User: The target is [ribosomal protein bS18]-alanine N-acetyltransferase from Oscillospiraceae.

Target sequence: MNKKITVIPMERRHIKEVAQLEALCFSKPWSEQGLLSELVNGTAHFFVAQNEGETIGYIGMHIVCDEAYIANLAVHPGHRKKGVGRTLLHMAQGFALGMGAKFLSLEVRQSNQPAISLYRSEGFKTAGRRKGFYTQPKEDALILTLLFD

Starting nanobody, numbered sequentially along the chain: EVQLVESGGGLVQPGGSLRLSCAASGVTAEIIMMGWFRQAPGKGREFVATHFELGPLSRTNYADSVKGRFTISRDNAGNSVYLQMNSLRAEDTAVYYCLFFLYDPSDDSRFSFYWGQGTQVTVSS

Modelled complex:
Amino acid sequence: MNKKITVIPMERRHIKEVAQLEALCFSKPWSEQGLLSELVNGTAHFFVAQNEGETIGYIGMHIVCDEAYIANLAVHPGHRKKGVGRTLLHMAQGFALGMGAKFLSLEVRQSNQPAISLYRSEGFKTAGRRKGFYTQPKEDALILTLLFD
Amino acid sequence: EVQLVESGGGLVQPGGSLRLSCAASGVTAEIIMMGWFRQAPGKGREFVATHFELGPLSRTNYADSVKGRFTISRDNAGNSVYLQMNSLRAEDTAVYYCLFFLYDPSDDSRFSFYWGQGTQVTVSS
């Protein structure tokens, strides 16, 4: 089932692997420069999941005052359905709660049922919709929010 | 099974001090974060102080309302967390809960939250 998954803060040494994950997972992946920019952003908190030294997923979030927002969550296609996404999401929840956030919120493609199912199974609820939020292809986003207590 | 027990609450006059303790038992996993939250009557649970340890990440955070008055600490064995509360005020009156955030790489558990049962702090003249 789950092999030993290590979750650690993302560092410069992870950027190439994370960019590769982005290219595997998304039609409009974040660049290495974009990811590097996030590492120096004072509100950004990024974590990688590793198995035997290989980066198999990552999660990034921003925390501003008492609000937390997931920027992205990606799991290597070869490691899906093995709890990596849930593990990363739990790390984000714990970190946001421990930083004093009152909620954790995100946008997700309306068509992305696997991700929506994961978030809802973790207690996220629909808080809204953003029309035309995504491109390539154009698509609405659902806003899903987890209230802490 | 992980269990957290808070102690050290009580009745104290404004300006006084209390030290809360939280002892964990049954911990077999890595402790990533320890912290204190509080809940006043009729209010939601409020962040007070936390300390993270995850690889190179070592970070202590305080709510603005307690900065300079409260100090979080842990024992050397790492299974107890403390909250030193100085210069107490009426608005500090609440039930105080400790929180542990654990990581267990076993198949059944990854990251888990554990809350204590709470200890009452009352600041009253």

Expert: Every structure and binding effect discussed here is computed, not measured.

User: What does Phe52→Tyr do in the binder's CDR2?

Expert: It gives a predicted loss. Phe52 rests against Phe95 and Gly98 on a target helix. Tyrosine keeps that packing and adds hydrogen bonds to the helix backbone, but binder Leu57 loses its hold on Phe95. The new bonds may not repay the cost of burying a hydroxyl, and Phe52 stays.

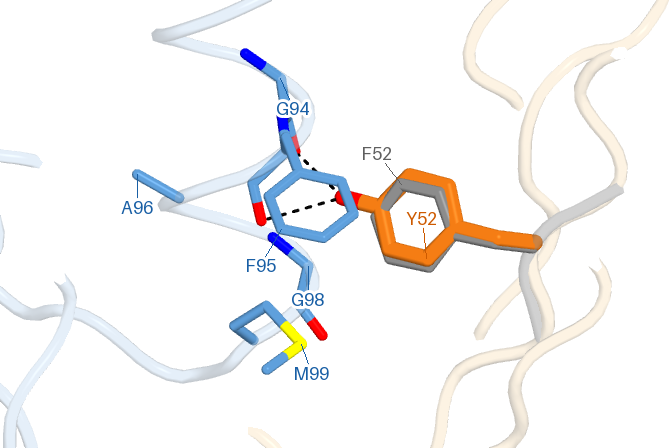
Phe52→Tyr beside target Gly94, Phe95 and Gly98, with the old side chain gray, the new one orange and target residues blue. These views use one predicted model apiece and draw its polar contacts as dashes; the text counts only contacts that most of the models share.

User: And Asp107→Val, in CDR3?

Expert: The score is essentially unchanged. The aspartate has no stable contact at this stage, and valine only grazes target Lys3, so it has little to bury. The starting design remains the parent.

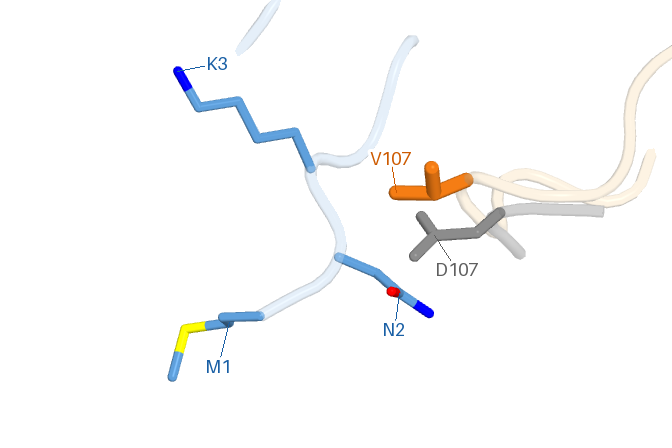
Asp107→Val near target Met1, Asn2 and Lys3.

User: How does Pro56→Ser fare in CDR2?

Expert: It is superior by the score and becomes the parent. Proline merely brushes target Pro9 and Glu11, whereas serine hydrogen-bonds to Glu11, plausibly the source of the gain, since a hydroxyl suits a carboxylate. CDR3 adjusts too: binder Ser109 picks up target Ile5 and Thr87, while binder Arg110 lets go of Thr87.

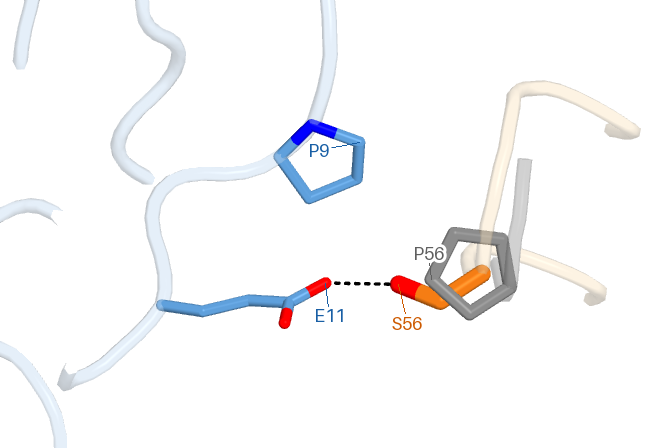
Pro56→Ser with target Pro9 and Glu11.

User: What about Asp108→Asn/Ser109→Gly in CDR3?

Expert: The pair brings a predicted gain and is carried forward. Asp108 only skims target Thr87, but asparagine packs against Asn2 and hydrogen-bonds to Thr87 and the backbone of Lys3. Gly109 gives up serine's contacts with target Ile5 while keeping its backbone bond to Thr87.

Elsewhere in the binder, Tyr103 gains packing and a hydrogen bond at target Val7, Pro105 pairs backbones with Ile5, and Leu54 leaves target Phe47. A neutral amide beside a flexible glycine may help the loop settle along the target's N-terminal stretch, though neither mutation can be credited alone.

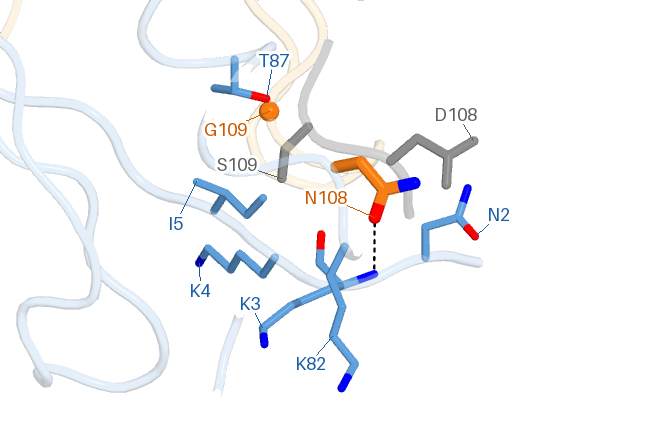
Asp108→Asn/Ser109→Gly beside target Asn2, Lys3, Ile5 and Thr87.

User: What happens with Thr50→Ser/Leu57→Phe in CDR2?

Expert: A large predicted loss, so the parent stands. Serine packs on target Gly98 and bonds to its backbone just as threonine does, and phenylalanine meets target Phe95 just as leucine does. The contacts do not explain the drop.

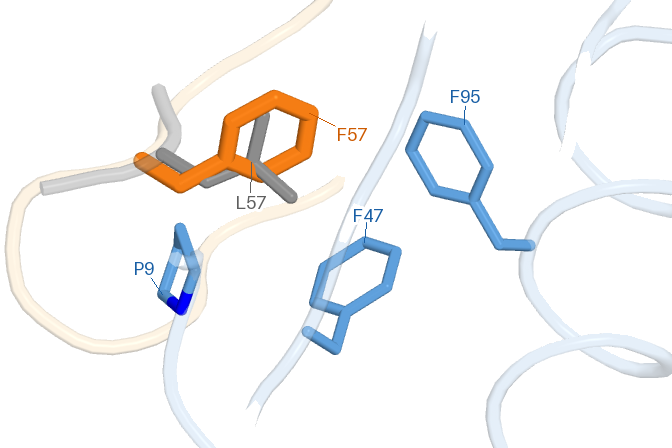
Leu57→Phe with target Pro9, Phe47 and Phe95.

User: Does Ser58→Val, in the same loop, matter?

Expert: It comes out level with the parent and is not kept. Neither side chain makes a lasting contact with the target, which probably leaves this position indifferent to the swap.

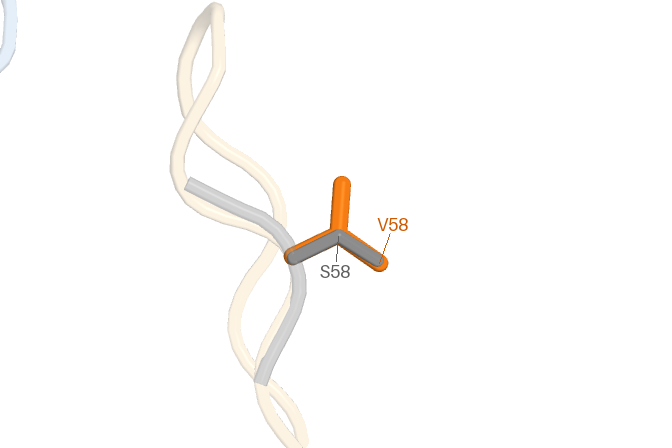
Ser58→Val, with no target residue close enough to be drawn.

User: What if CDR2 takes Leu57→Tyr/Arg59→Tyr?

Expert: There is no real predicted change. Tyr57 extends leucine's contact with target Phe95 to Pro9, His45 and Phe47, and hydrogen-bonds to His45. Tyr59 keeps arginine's packing on target Met99 and adds Phe95. Meanwhile binder Phe52 shifts from Gly98 to Met91, binder Met33 reaches Gly98, and binder Phe101 loses Met91. The rearrangement may offset the added contacts, and the pair is set aside.

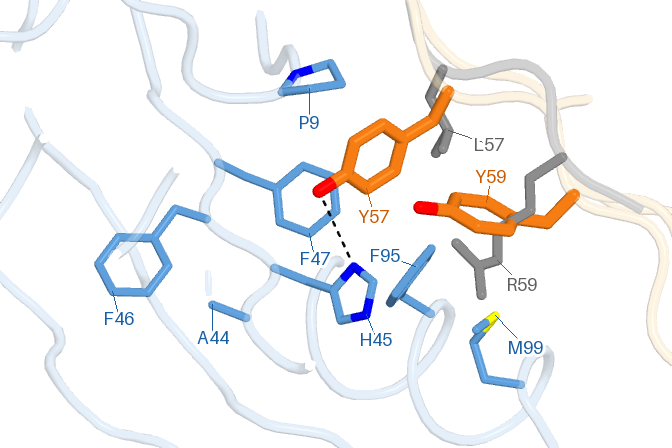
Leu57→Tyr/Arg59→Tyr among target Pro9, His45, Phe47, Phe95 and Met99.

User: How does the round with Phe111→Leu in CDR3 go?

Expert: That design is far inferior by the score and is dropped. The phenylalanine ring bridges Val7 on a target strand and Thr87, His90 and Met91 on the helix. Leucine retains the helix contacts and adds a backbone bond to His90, but misses Val7. Binder Tyr103 also loses Val7, and Pro105 loses its bond to target Ile5. The broad ring seems to brace the surrounding loop.

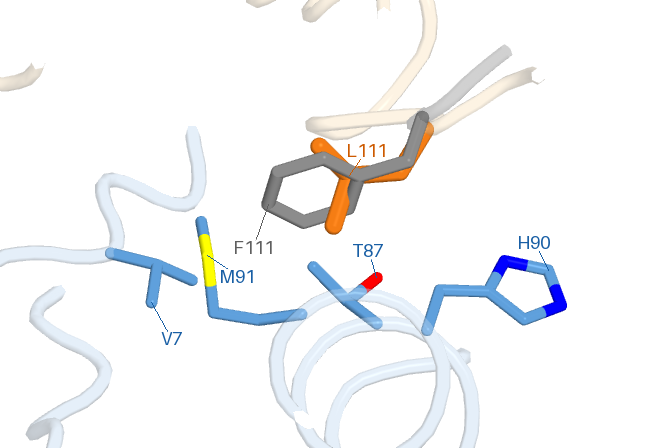
Phe111→Leu against target Val7, Thr87, His90 and Met91.

User: And Leu57→Phe/Asn108→Arg, spanning CDR2 and CDR3?

Expert: The predicted loss is large. Phe57 keeps target Phe95 and adds Pro9, while binder Phe52 again trades Gly98 for Met91. Arg108 preserves the backbone bond to target Thr87 but forfeits asparagine's contacts with Asn2 and Lys3, and a bond from binder Asp107 to Asn2 goes too. Either mutation could be costly, and neither is kept.

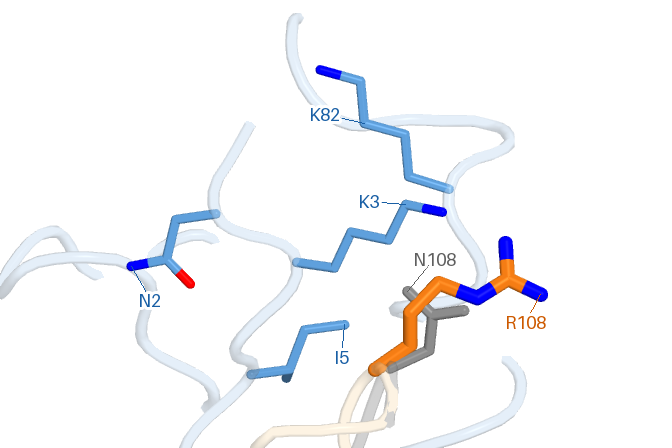
Asn108→Arg near target Asn2, Lys3, Ile5 and Lys82.

User: What does Asn108→Lys do alone?

Expert: It is inferior by the score, so Asn108 stays. Like arginine, lysine holds only the backbone bond to target Thr87, losing Asn2 and Lys3. A long, positive side chain probably suits this lysine-rich stretch less well than a short amide that can bond to its backbone.

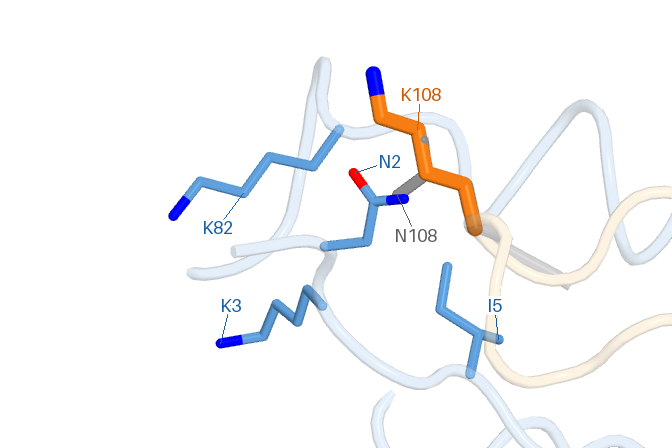
Asn108→Lys near target Asn2, Lys3, Ile5 and Lys82.

User: What comes of Tyr103→Phe/Ser106→Gly in CDR3?

Expert: A predicted loss, leaving the parent in place. Tyr103 packs on target Val7 and hydrogen-bonds to the backbone of Ile5 and Val7. Phenylalanine lacks the hydroxyl and simply leans on Ile5 and Thr6. Position 106 is marginal as either residue. Binder Pro105, Asp107 and Asn108 each lose an N-terminal contact, although Leu54 gains packing on target Pro9 and Phe47. The missing hydroxyl is a likely cause, but glycine could also loosen the loop.

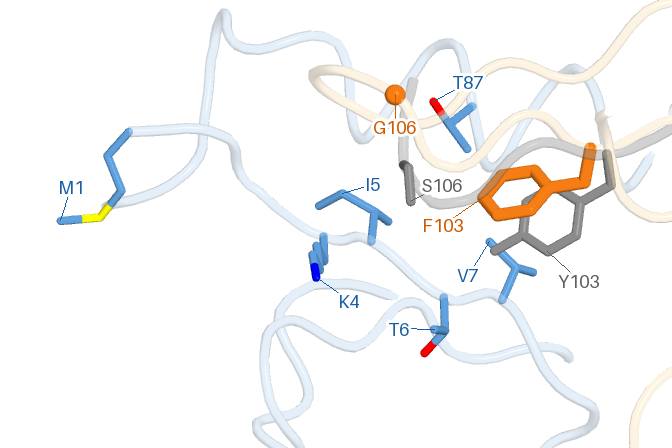
Tyr103→Phe/Ser106→Gly beside target Lys4, Ile5, Thr6 and Val7.

User: How about Glu30→Arg/Ser112→Glu, in CDR1 and CDR3?

Expert: This pair yields a predicted gain and makes the new parent. Neither position engages the target steadily, before or after, so the contacts offer no explanation. An effect on loop shape or charge distribution is only a guess.

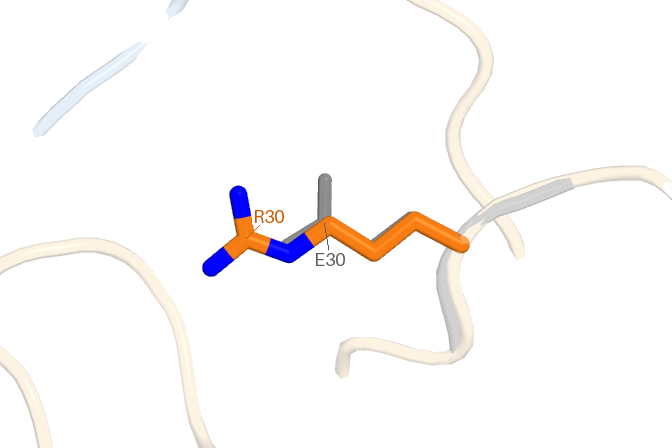
Glu30→Arg, with no target residue near enough to show.

User: What is the effect of Gly55→Ser in CDR2?

Expert: The score holds about steady. Glycine has no firm contact, and serine packs against Ile8 on the target strand, apparently too minor an addition to matter. Gly55 remains.

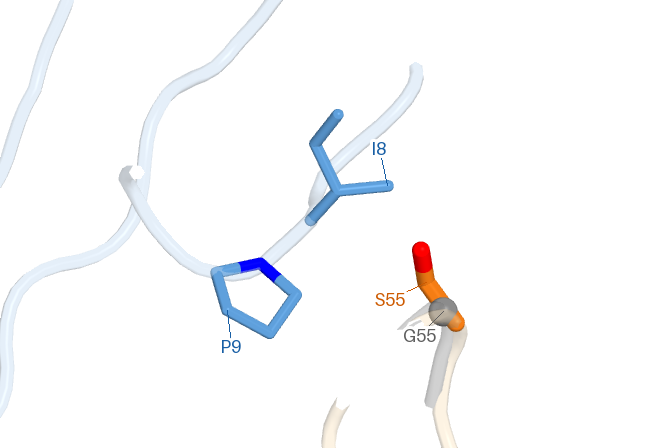
Gly55→Ser next to target Ile8 and Pro9.

User: And Leu54→Trp/Phe111→Met, in CDR2 and CDR3?

Expert: The result is far inferior by the score and is not adopted. Leu54 sits on target Pro9 and Met91, and tryptophan spreads further, onto Val7, Ile8 and Phe47. Met111 keeps target Val7, His90 and Met91 but loses Thr87. Hydrogen bonds from binder Pro105, Asn108 and Gly109 disappear. As with leucine at 111, removing the ring may unsettle CDR3, though the bulky tryptophan could share the blame.

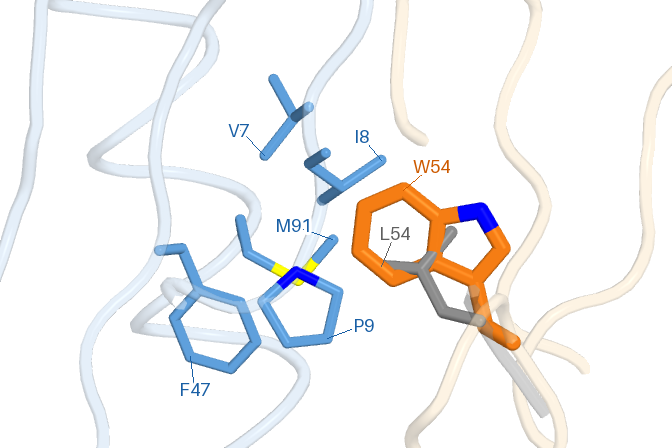
Leu54→Trp over target Val7, Ile8, Pro9, Phe47 and Met91.

User: What about Phe52→Trp/Asp107→Tyr in those same loops?

Expert: They produce a predicted loss and are discarded. Trp52 adds target Gly94 to the existing Phe95 and Gly98 contacts, while Tyr107 replaces aspartate's hydrogen bond to target Asn2 with packing. Binder Asn108 loses Asn2, and binder Ile32 loses Met91. Given the earlier tyrosine result, position 52 may have little room beyond phenylalanine, but this round cannot separate the mutations.

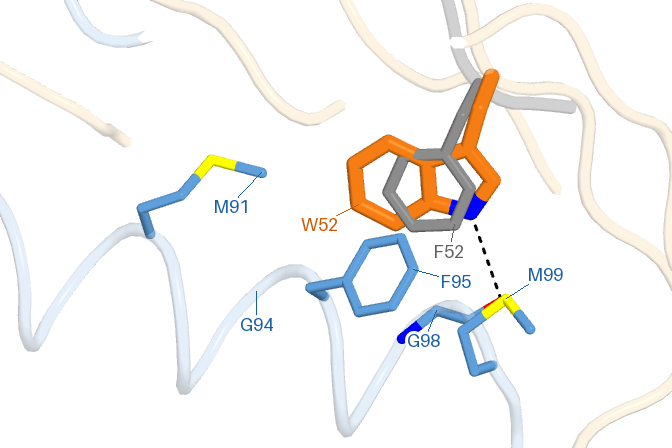
Phe52→Trp against target Met91, Gly94, Phe95 and Gly98.

User: How does Leu54→Ser/Pro105→Val, again in CDR2 and CDR3, turn out?

Expert: It is a large predicted loss, and the parent is retained. Serine abandons target Pro9 and Met91, which binder Leu57 takes up. Val105 loses proline's backbone bond to target Ile5 and just grazes Lys3. Binder Tyr103 comes off Val7, and framework Asn61 off target Met99. Losing both a hydrophobic contact and a loop-stiffening proline plausibly weakens two parts of the interface at once.

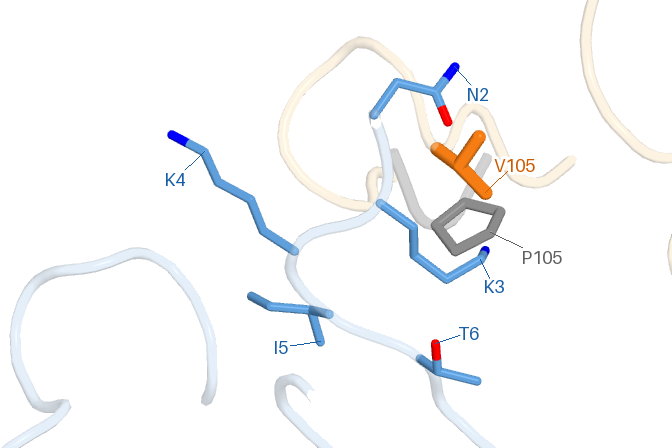
Pro105→Val along target Asn2 through Thr6.

User: What does Phe52→Ser/Tyr103→Asp do in those loops?

Expert: It is far inferior by the score and is not kept. The variant has no reliably predicted pose, so its contacts cannot be read. In the parent, Phe52 covers target Phe95 and Gly98, and Tyr103 holds Ile5 and Val7. Replacing both rings with small polar groups probably removes too much support.

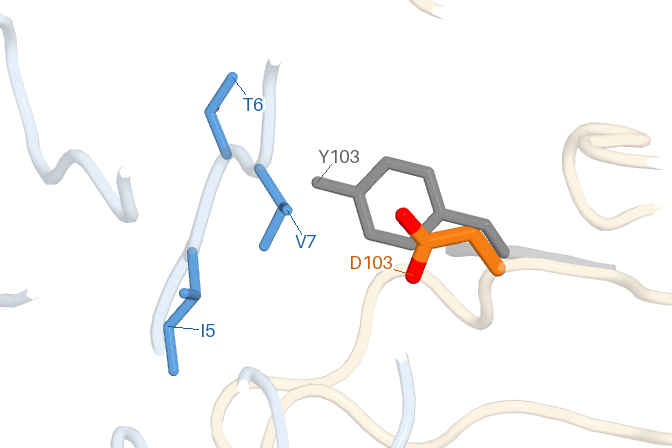
Tyr103→Asp, laid onto the parent's pose, near target Ile5, Thr6 and Val7.

User: Which design is best overall?

Expert: The one carrying Glu30→Arg/Pro56→Ser/Asp108→Asn/Ser109→Gly/Ser112→Glu. It is a large predicted gain over the start, with a confidently modelled interface.

Final sequence: EVQLVESGGGLVQPGGSLRLSCAASGVTARIIMMGWFRQAPGKGREFVATHFELGSLSRTNYADSVKGRFTISRDNAGNSVYLQMNSLRAEDTAVYYCLFFLYDPSDNGRFEFYWGQGTQVTVSS

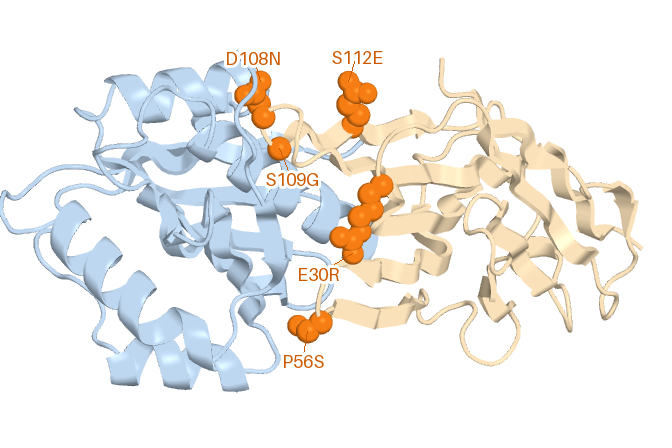
The final complex, with the target pale blue, the binder pale orange and side chains that differ from the start as orange spheres.

User: What does this target want from a binder?

Expert: The predictions favor hydrophobic cover over the target helix from Thr87 to Met99. The binder's Phe111 bridges that helix to target Val7, and Phe52 lies on Phe95 and Gly98. Phenylalanine beats the tested alternative when either is changed alone. Leu54 and Leu57 extend the cover toward the target's strands, while Phe101, Phe113 and framework Phe37 and Phe47, never varied here, complete it.

At the edges, the predictions favor well-placed hydrogen bonds: a hydroxyl at binder position 56 for target Glu11, Tyr103 and Pro105 along the backbone of Ile5 and Val7, and a short amide at 108, next to Gly109, for Asn2 and Lys3. Arg30 and Glu112 help as a pair for reasons that remain unclear.

They disfavor tyrosine at 52, leucine at 111 and long positive side chains at 108. Phenylalanine at 57, tryptophan at 52 or 54, and small polar residues at 52, 54 or 103 appear only in losing pairs, so those warnings are less certain. Extra contacts alone do not ensure a predicted gain, especially when they come at the expense of CDR3's hold on the target's N-terminal stretch.